Interviewer: The target is dimethyladenosine transferase from Actinomycetes, with this sequence: MPSAPRPLRISRDIIVAAPPSAVFSVLANPHRHTDFDGSGTVRNTVWGPDRLGMDDTFKTAMKLFGVHYKIVNTVVEFEADRRIAWCHPGKHRWRYELEEVDGGTRVTETCDFSTSPVRGLLMRTPWPRWNAEGIEKTLPRLKALVENGS

The starting minibinder is: QEFDILLKLFSKDPEMRELYEKAYEDIRERLKEDDDDDVDEEEVGFMALYAAGIIYLTKKISKD

The predicted pose of the binder on its target:
């Protein structure tokens, strides 16, 4: 297995003391995303449904390296209470995966760069590390939000 | 190189240059905070070009 190509994705996980449905309801409501975003890139939700489904869209006000802009995200992976992912015109994908475990739910957040046209060069910069730091801040906030909102 | 398309956008469109300049300064400052050594200006330039490219293309796609 060590001979596998270097992965083009960044993942971290955490255990949330709540059922998968409770975690998923927060993730699937784009209006809640700013409550747990630890990356500093999600400013607020412009519009979107209170519960996302496959192919749904939502618009987010973003900040990327000091530049503010607005973007429409599209849900591209969806399995209720188990997995949701969305992408934007930059073509990398944000994914949450939920696994029921003893003690609650294992939540894995992934930033998947596999579809970026400059992925090889991008992986050589500090940018993936900065995304990893954002995920590491996001997951504890999501945990606290779900566990405190029960 | 993989970012030749982004370089063409930079040369042709003032909006792309404006996005680049803003991102460049922010990335440069963030790299200074991460390290005591001098900042690698080529690395900053690459990251700024890519960030500007994301934002620029987002704006063009959203003009439906």
């Amino acid at each position: 297995m060590p001979s596998a190509p270097r992965p083009l994705r960044i993942s971290r996980d955490i255990i949330v003391a709540a059922p998968p449905s409770a975690v998923f309801s927060v993730l699937a409501n784009p209006h809640r995303h700013t409550d747990f975003d630890g990356s500093g890139t999600v400013r607020n939700t412009v519009w979107g449904p209170d519960r996302l489904g496959m192919d749904d869209t939502f618009k987010t006000a973003m900040k990327l390296f000091g530049v503010h802009y607005k973007i429409v995200n599209t849900v591209v992976e969806f399995e209720a209470d188990r997995r949701i992912a969305w992408c934007h015109p930059g073509k990398h994908r944000w994914r949450y995966e939920l696994e029921e475990v003893d003690g609650g739910t294992r939540v894995t957040e992934t930033c998947d760069f596999s579809t970026s046209p400059v992925r090889g060069l991008l992986m050589r910069t500090p940018w993936p590390r900065w995304n990893a730091e954002g995920i590491e801040k996001t997951l504890p906030r999501l945990k606290a939000l779900v566990e405190n909102g029960s | 190189q993989e970012f030749d398309i982004l370089l063409k956008l930079f040369s042709k469109d003032p909006e792309m240059r404006e996005l680049y300049e803003k991102a460049y300064e922010d990335i440069r400052e963030r790299l200074k905070e991460d390290d005591d050594d001098d900042v690698d200006e080529e690395e900053v330039g690459f990251m700024a070009l890519y960030a500007a490219g994301i934002i620029y293309l987002t704006k063009k796609i959203s003009k439906d």

Designer: The structures and binding effects here are model predictions, so experiments might show something different.

Interviewer: In the first trial, do F3E and Y50Q make the binder less effective?

Designer: Yes, it is predicted to be less effective, so the start remains the reference. Binder Y50 hydrogen-bonds to target S116 and lies against V118, L122 and W127, while binder F3 has no steady contact. The variant cannot be placed reliably. Taking an aromatic ring off a hydrophobic patch is a likely cause, though the substitutions aren't separated.

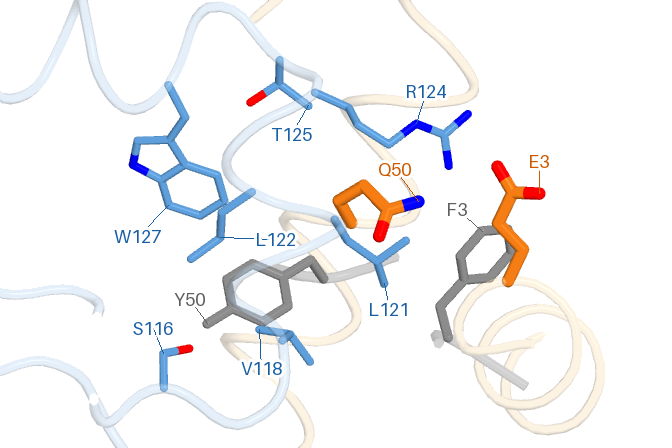
Y50Q and F3E with target S116, V118, L122 and W127; old side chains are gray, new ones orange and target residues blue. In every panel, a dashed line is a polar contact in that particular model; only those that persist from model to model count as bonds in the text.

Interviewer: True or false: relative to the reference, L6W would favor binding.

Designer: False; predicted binding is unaffected, and L6 stays. Neither side chain, on the binder's first helix, holds a target contact. Elsewhere, binder D26 and I54 gain contacts with target G66 and G90, to no evident benefit.

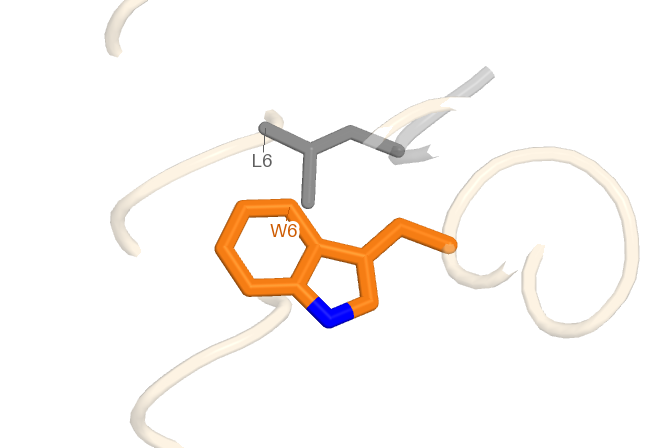
L6W, with no target residue near enough to draw.

Interviewer: Might you tell me whether F3H with I55L makes a weaker binder?

Designer: Yes, weaker in the model, so both are dropped. Binder I55, on the third helix, rests against target V67 and Y69, and the variant has no dependable pose. Leucine's different branching may fit poorly, or histidine may unsettle the first helix.

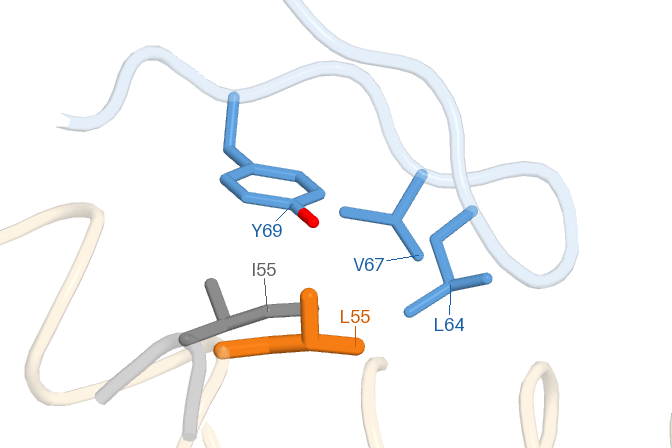
I55L beside target L64, V67 and Y69.

Interviewer: What do E2M and A23S do to binding?

Designer: Nothing notable is predicted, so neither is kept. Binder E2 only grazes target P117, whereas methionine settles against P117 and V118. Binder position 23 skims target F65 and V67 either way.

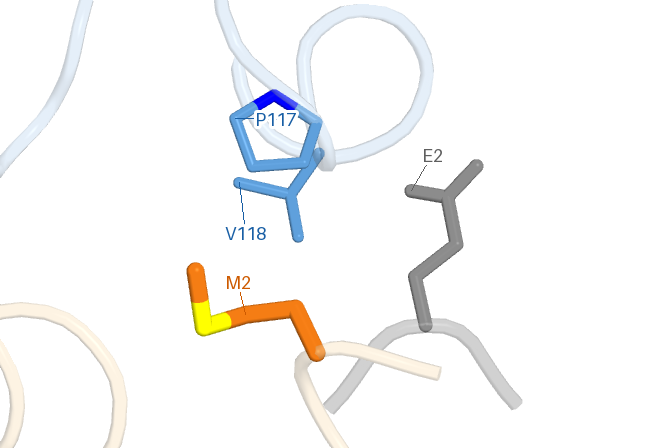
E2M near target P117 and V118, with the old binder laid onto the new pose.

Interviewer: Would an I61Y variant lose grip?

Designer: No, its modelled grip stays about the same, and the reference stands. Binder I61 just brushes target P89, and tyrosine finds no steady partner, so little seems to be at stake.

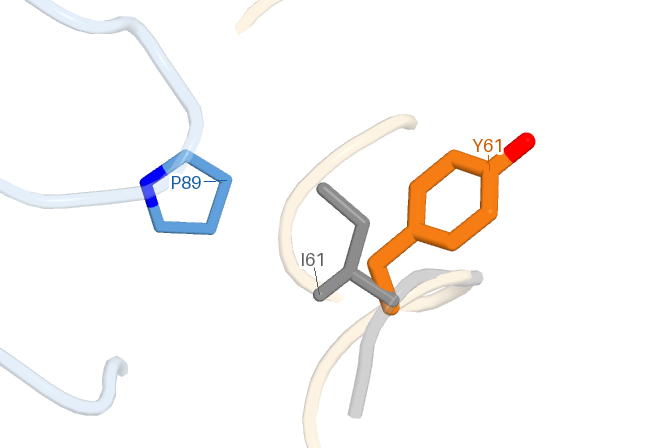
I61Y near target P89.

Interviewer: Does D34R render the binder less effective?

Designer: Yes, according to the prediction, so it is discarded. Binder D34, on the second helix, forms a salt bridge with target R129 and a hydrogen bond to W130. The variant's placement is uncertain, but reversing the charge probably turns attraction to R129 into repulsion.

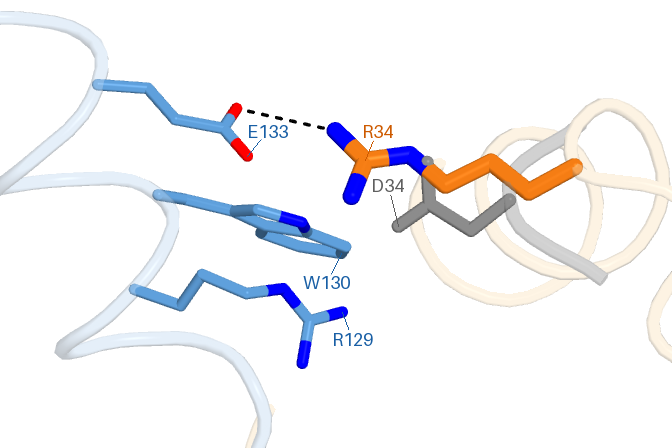
D34R with target R129, W130 and E133.

Interviewer: True or false: E43F would favor binding.

Designer: False; computed binding is about equal, and E43 stays. Phenylalanine trades glutamate's contact with target P126 for R124 and T125, while binder D36 gains a salt bridge to target R129. The exchange appears to even out.

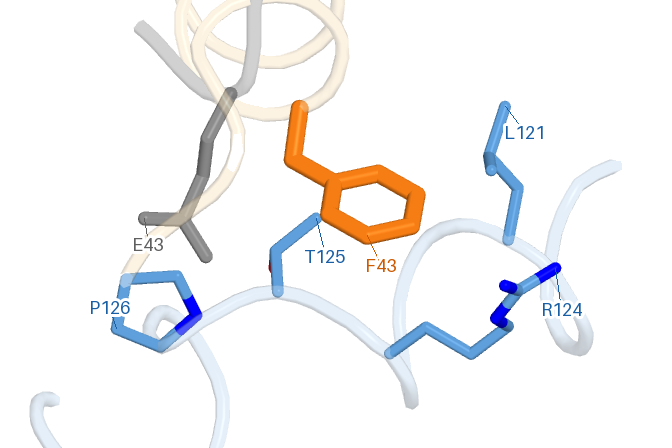
E43F with target R124, T125 and P126.

Interviewer: I wonder whether T58S makes this a weaker binder.

Designer: It is predicted to be stronger, in fact, and becomes the reference. Threonine and serine both sit against target Y69 and I71, so the contacts don't explain the gain. Shedding a methyl group may let the third helix fit more comfortably.

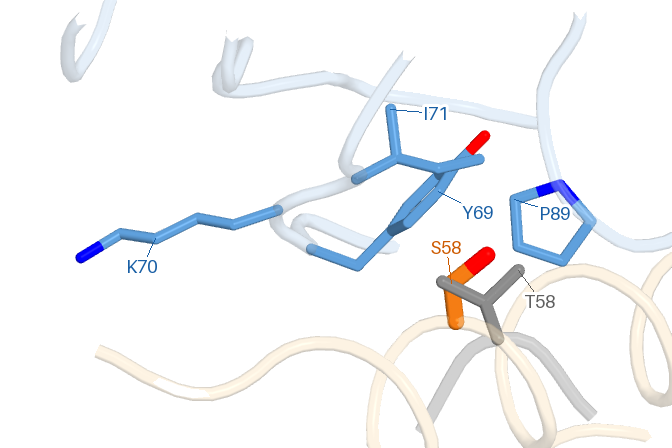
T58S beside target Y69 and I71.

Interviewer: What do E2T and R30K do?

Designer: They weaken predicted binding and are left out. Binder T2 keeps the contact with target P117 and adds V118. Binder R30 lies on target W130 and forms a salt bridge with E133; lysine keeps only the W130 contact. Arginine's broad, charged tip may serve both partners better, though the trial doesn't isolate it.

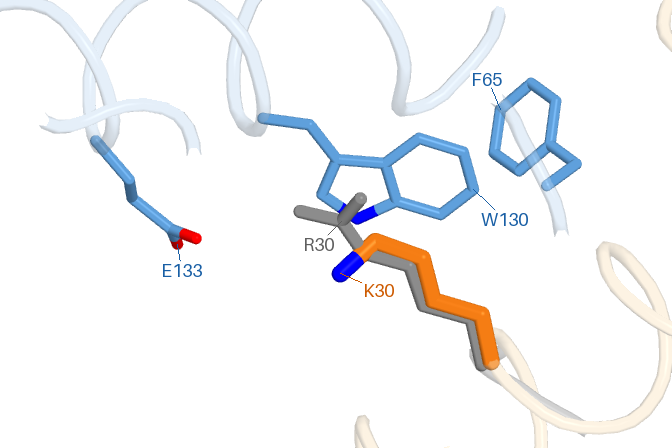
R30K with target F65, W130 and E133.

Interviewer: With E2M alone, would the reference lose grip?

Designer: No, its expected grip is unchanged, so E2 remains. Methionine again extends the contact from target P117 to V118, and binder I54 now meets target K91. Extra hydrophobic contact at this end of the binder seems to buy little.

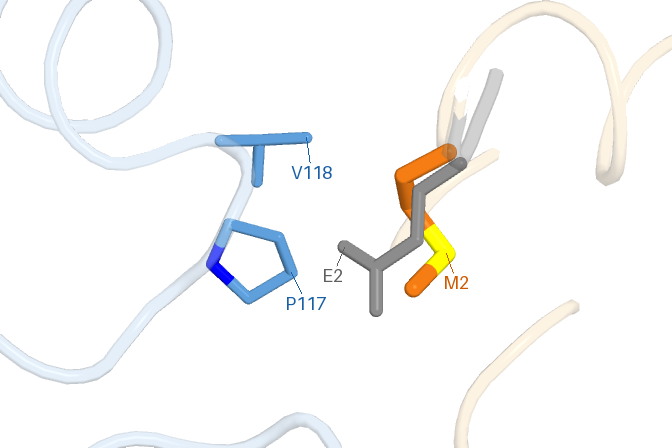
E2M beside target P117 and V118.

Interviewer: Do F46Y and S58D make binding less effective?

Designer: Yes, in the prediction, and neither is adopted. Binder F46 nestles among target V118, L121, L122 and T125, and binder S58 against target Y69 and I71. No trustworthy pose emerges afterward. Burying either a hydroxyl or a negative charge on these largely nonpolar surfaces could be costly.

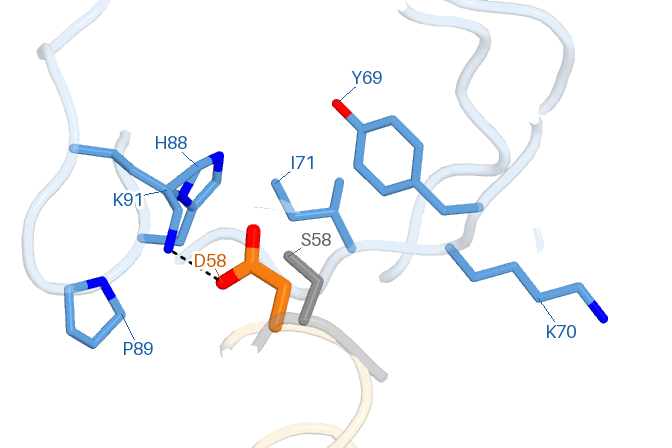
S58D with target Y69, K70 and I71.

Interviewer: True or false: D26G with S62A would favor binding.

Designer: True, as modelled, and this is the new reference. Glycine gives up binder D26's hydrogen bond to the target G66 backbone and most of its contact with F65. Alanine rests on target K70, which serine only grazed. Binder F3 and V39 gain contacts with target L121 and P126, and binder Y50 moves a hydrogen bond from target G90 to H92. The binder may be reseating, but neither substitution can take sole credit.

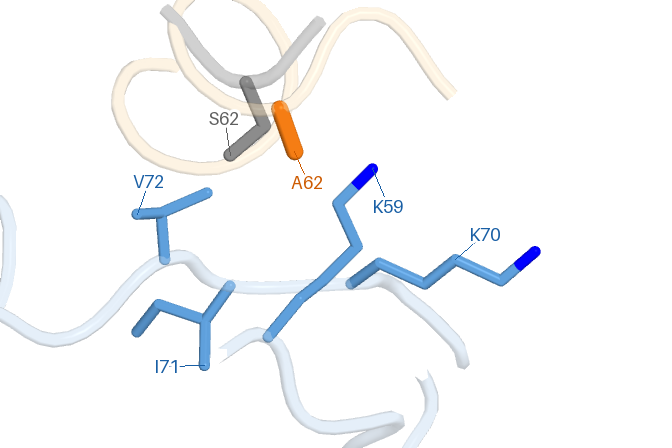
S62A with target K59, K70 and V72.

Interviewer: Could you tell me if V39I with A62M gives a weaker binder?

Designer: Not weaker, just equivalent in the model, so the reference holds. Binder V39, in a loop, touches target P126, and binder A62 touches target K70; neither replacement keeps a steady contact. Binder D36 also loses its salt bridge to target R129. These losses leave the even outcome unexplained.

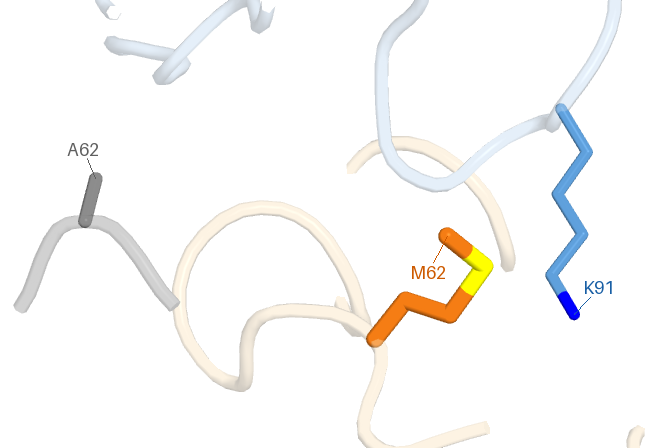
A62M near target K91, with the old binder laid onto the new pose.

Interviewer: What do F3V, D34Q and I54H do together?

Designer: They strengthen predicted binding, and all enter the reference. Binder H54 lies against target Y69 and H88, which isoleucine hardly reached, and hydrogen-bonds to Y69. Binder Q34 loses the salt bridge but hydrogen-bonds to target R129, W130 and E133, as an amide can both donate and accept. Binder V3 draws back from target V118 and L121. The new hydrogen bonds plausibly help, though each substitution's share is unknown.

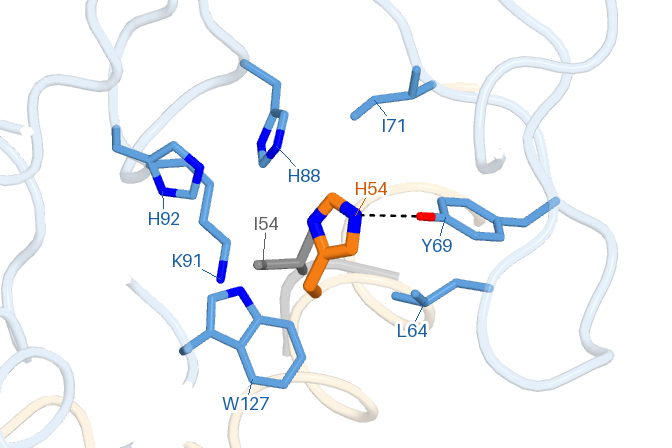
I54H with target Y69, H88 and W127.

Interviewer: Would a variant with D36E, S58V and A62K lose grip?

Designer: Yes, its computed grip loosens, so none is kept. Binder E36 preserves the salt bridge to target R129. Binder V58 keeps target I71 but loses Y69, and binder K62 loses alanine's contact with target K70 and its backbone hydrogen bond to target K59. Branching at 58, or a positive charge near those lysines, may be responsible.

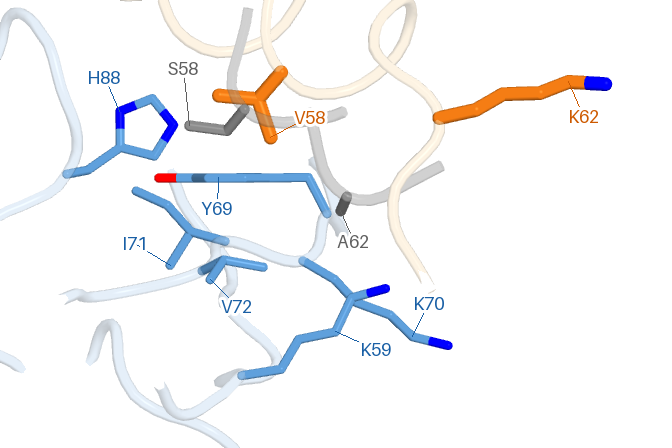
S58V and A62K with target K59, Y69, K70 and I71.

Interviewer: Does M47G render the binder less effective?

Designer: No, it is predicted to be more effective, and becomes the reference. Binder M47 presses on target T125, P126, W127 and W130, a patch glycine scarcely reaches. Binder E42 gains a salt bridge to target R124, and binder V3 and E43 meet target L121 and T125, while binder Q34 and D36 lose their links to target R129. Glycine usually destabilizes a helix, but removing bulk here may allow a better overall fit.

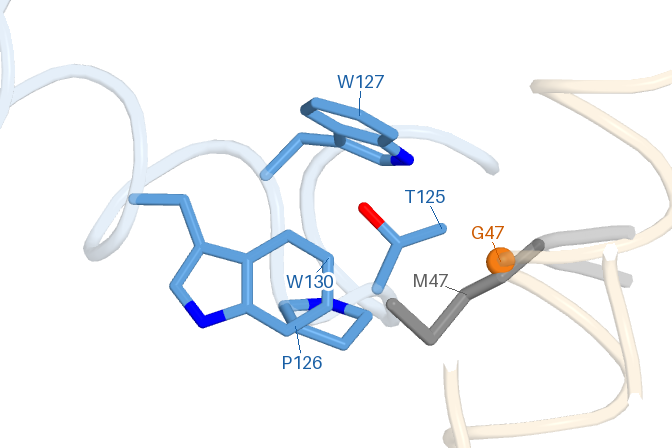
M47G with target T125, P126, W127 and W130.

Interviewer: Which design is best overall?

Designer: That one, which is predicted to bind far better than the start. It carries F3V, D26G, D34Q, M47G, I54H, T58S and S62A: QEVDILLKLFSKDPEMRELYEKAYEGIRERLKEQDDDDVDEEEVGFGALYAAGHIYLSKKIAKD

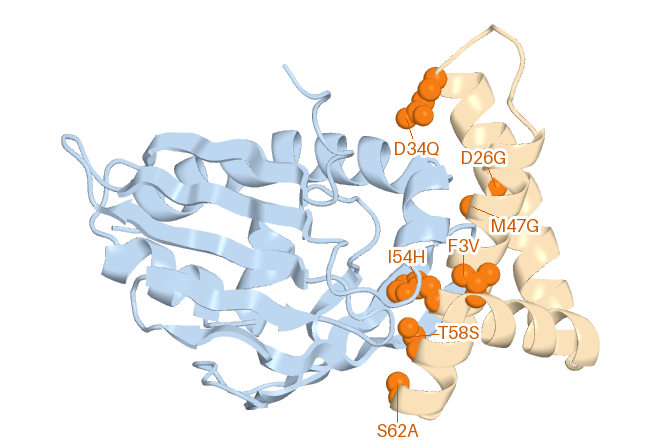
The final complex, with the target pale blue, the binder pale orange and side chains that differ from the start as orange spheres.

Interviewer: What does this target want from a binder?

Designer: The predictions favor hydrophobic and aromatic side chains over its nonpolar patches. Binder F46, L49 and Y50 cover the region around target L121, binder I27 and L31 meet target W130, and binder I55 lies on target L64, V67 and Y69.

Around these, the favored designs have arginine at binder position 30, glutamine at 34 hydrogen-bonding to target W130, and histidine at 54 hydrogen-bonding to target Y69. Small residues suit binder positions 47 and 58, where single substitutions show the benefit. Alanine suits 62, although methionine is tolerated.

The predictions disfavor arginine at binder position 34, beside target R129. Less certainly, since these come in combinations, they argue against replacing binder R30, F46, Y50 or I55, against aspartate or valine at 58, and against lysine at 62. Larger hydrophobic side chains at binder positions 2, 6, 43 or 61 bring no predicted gain.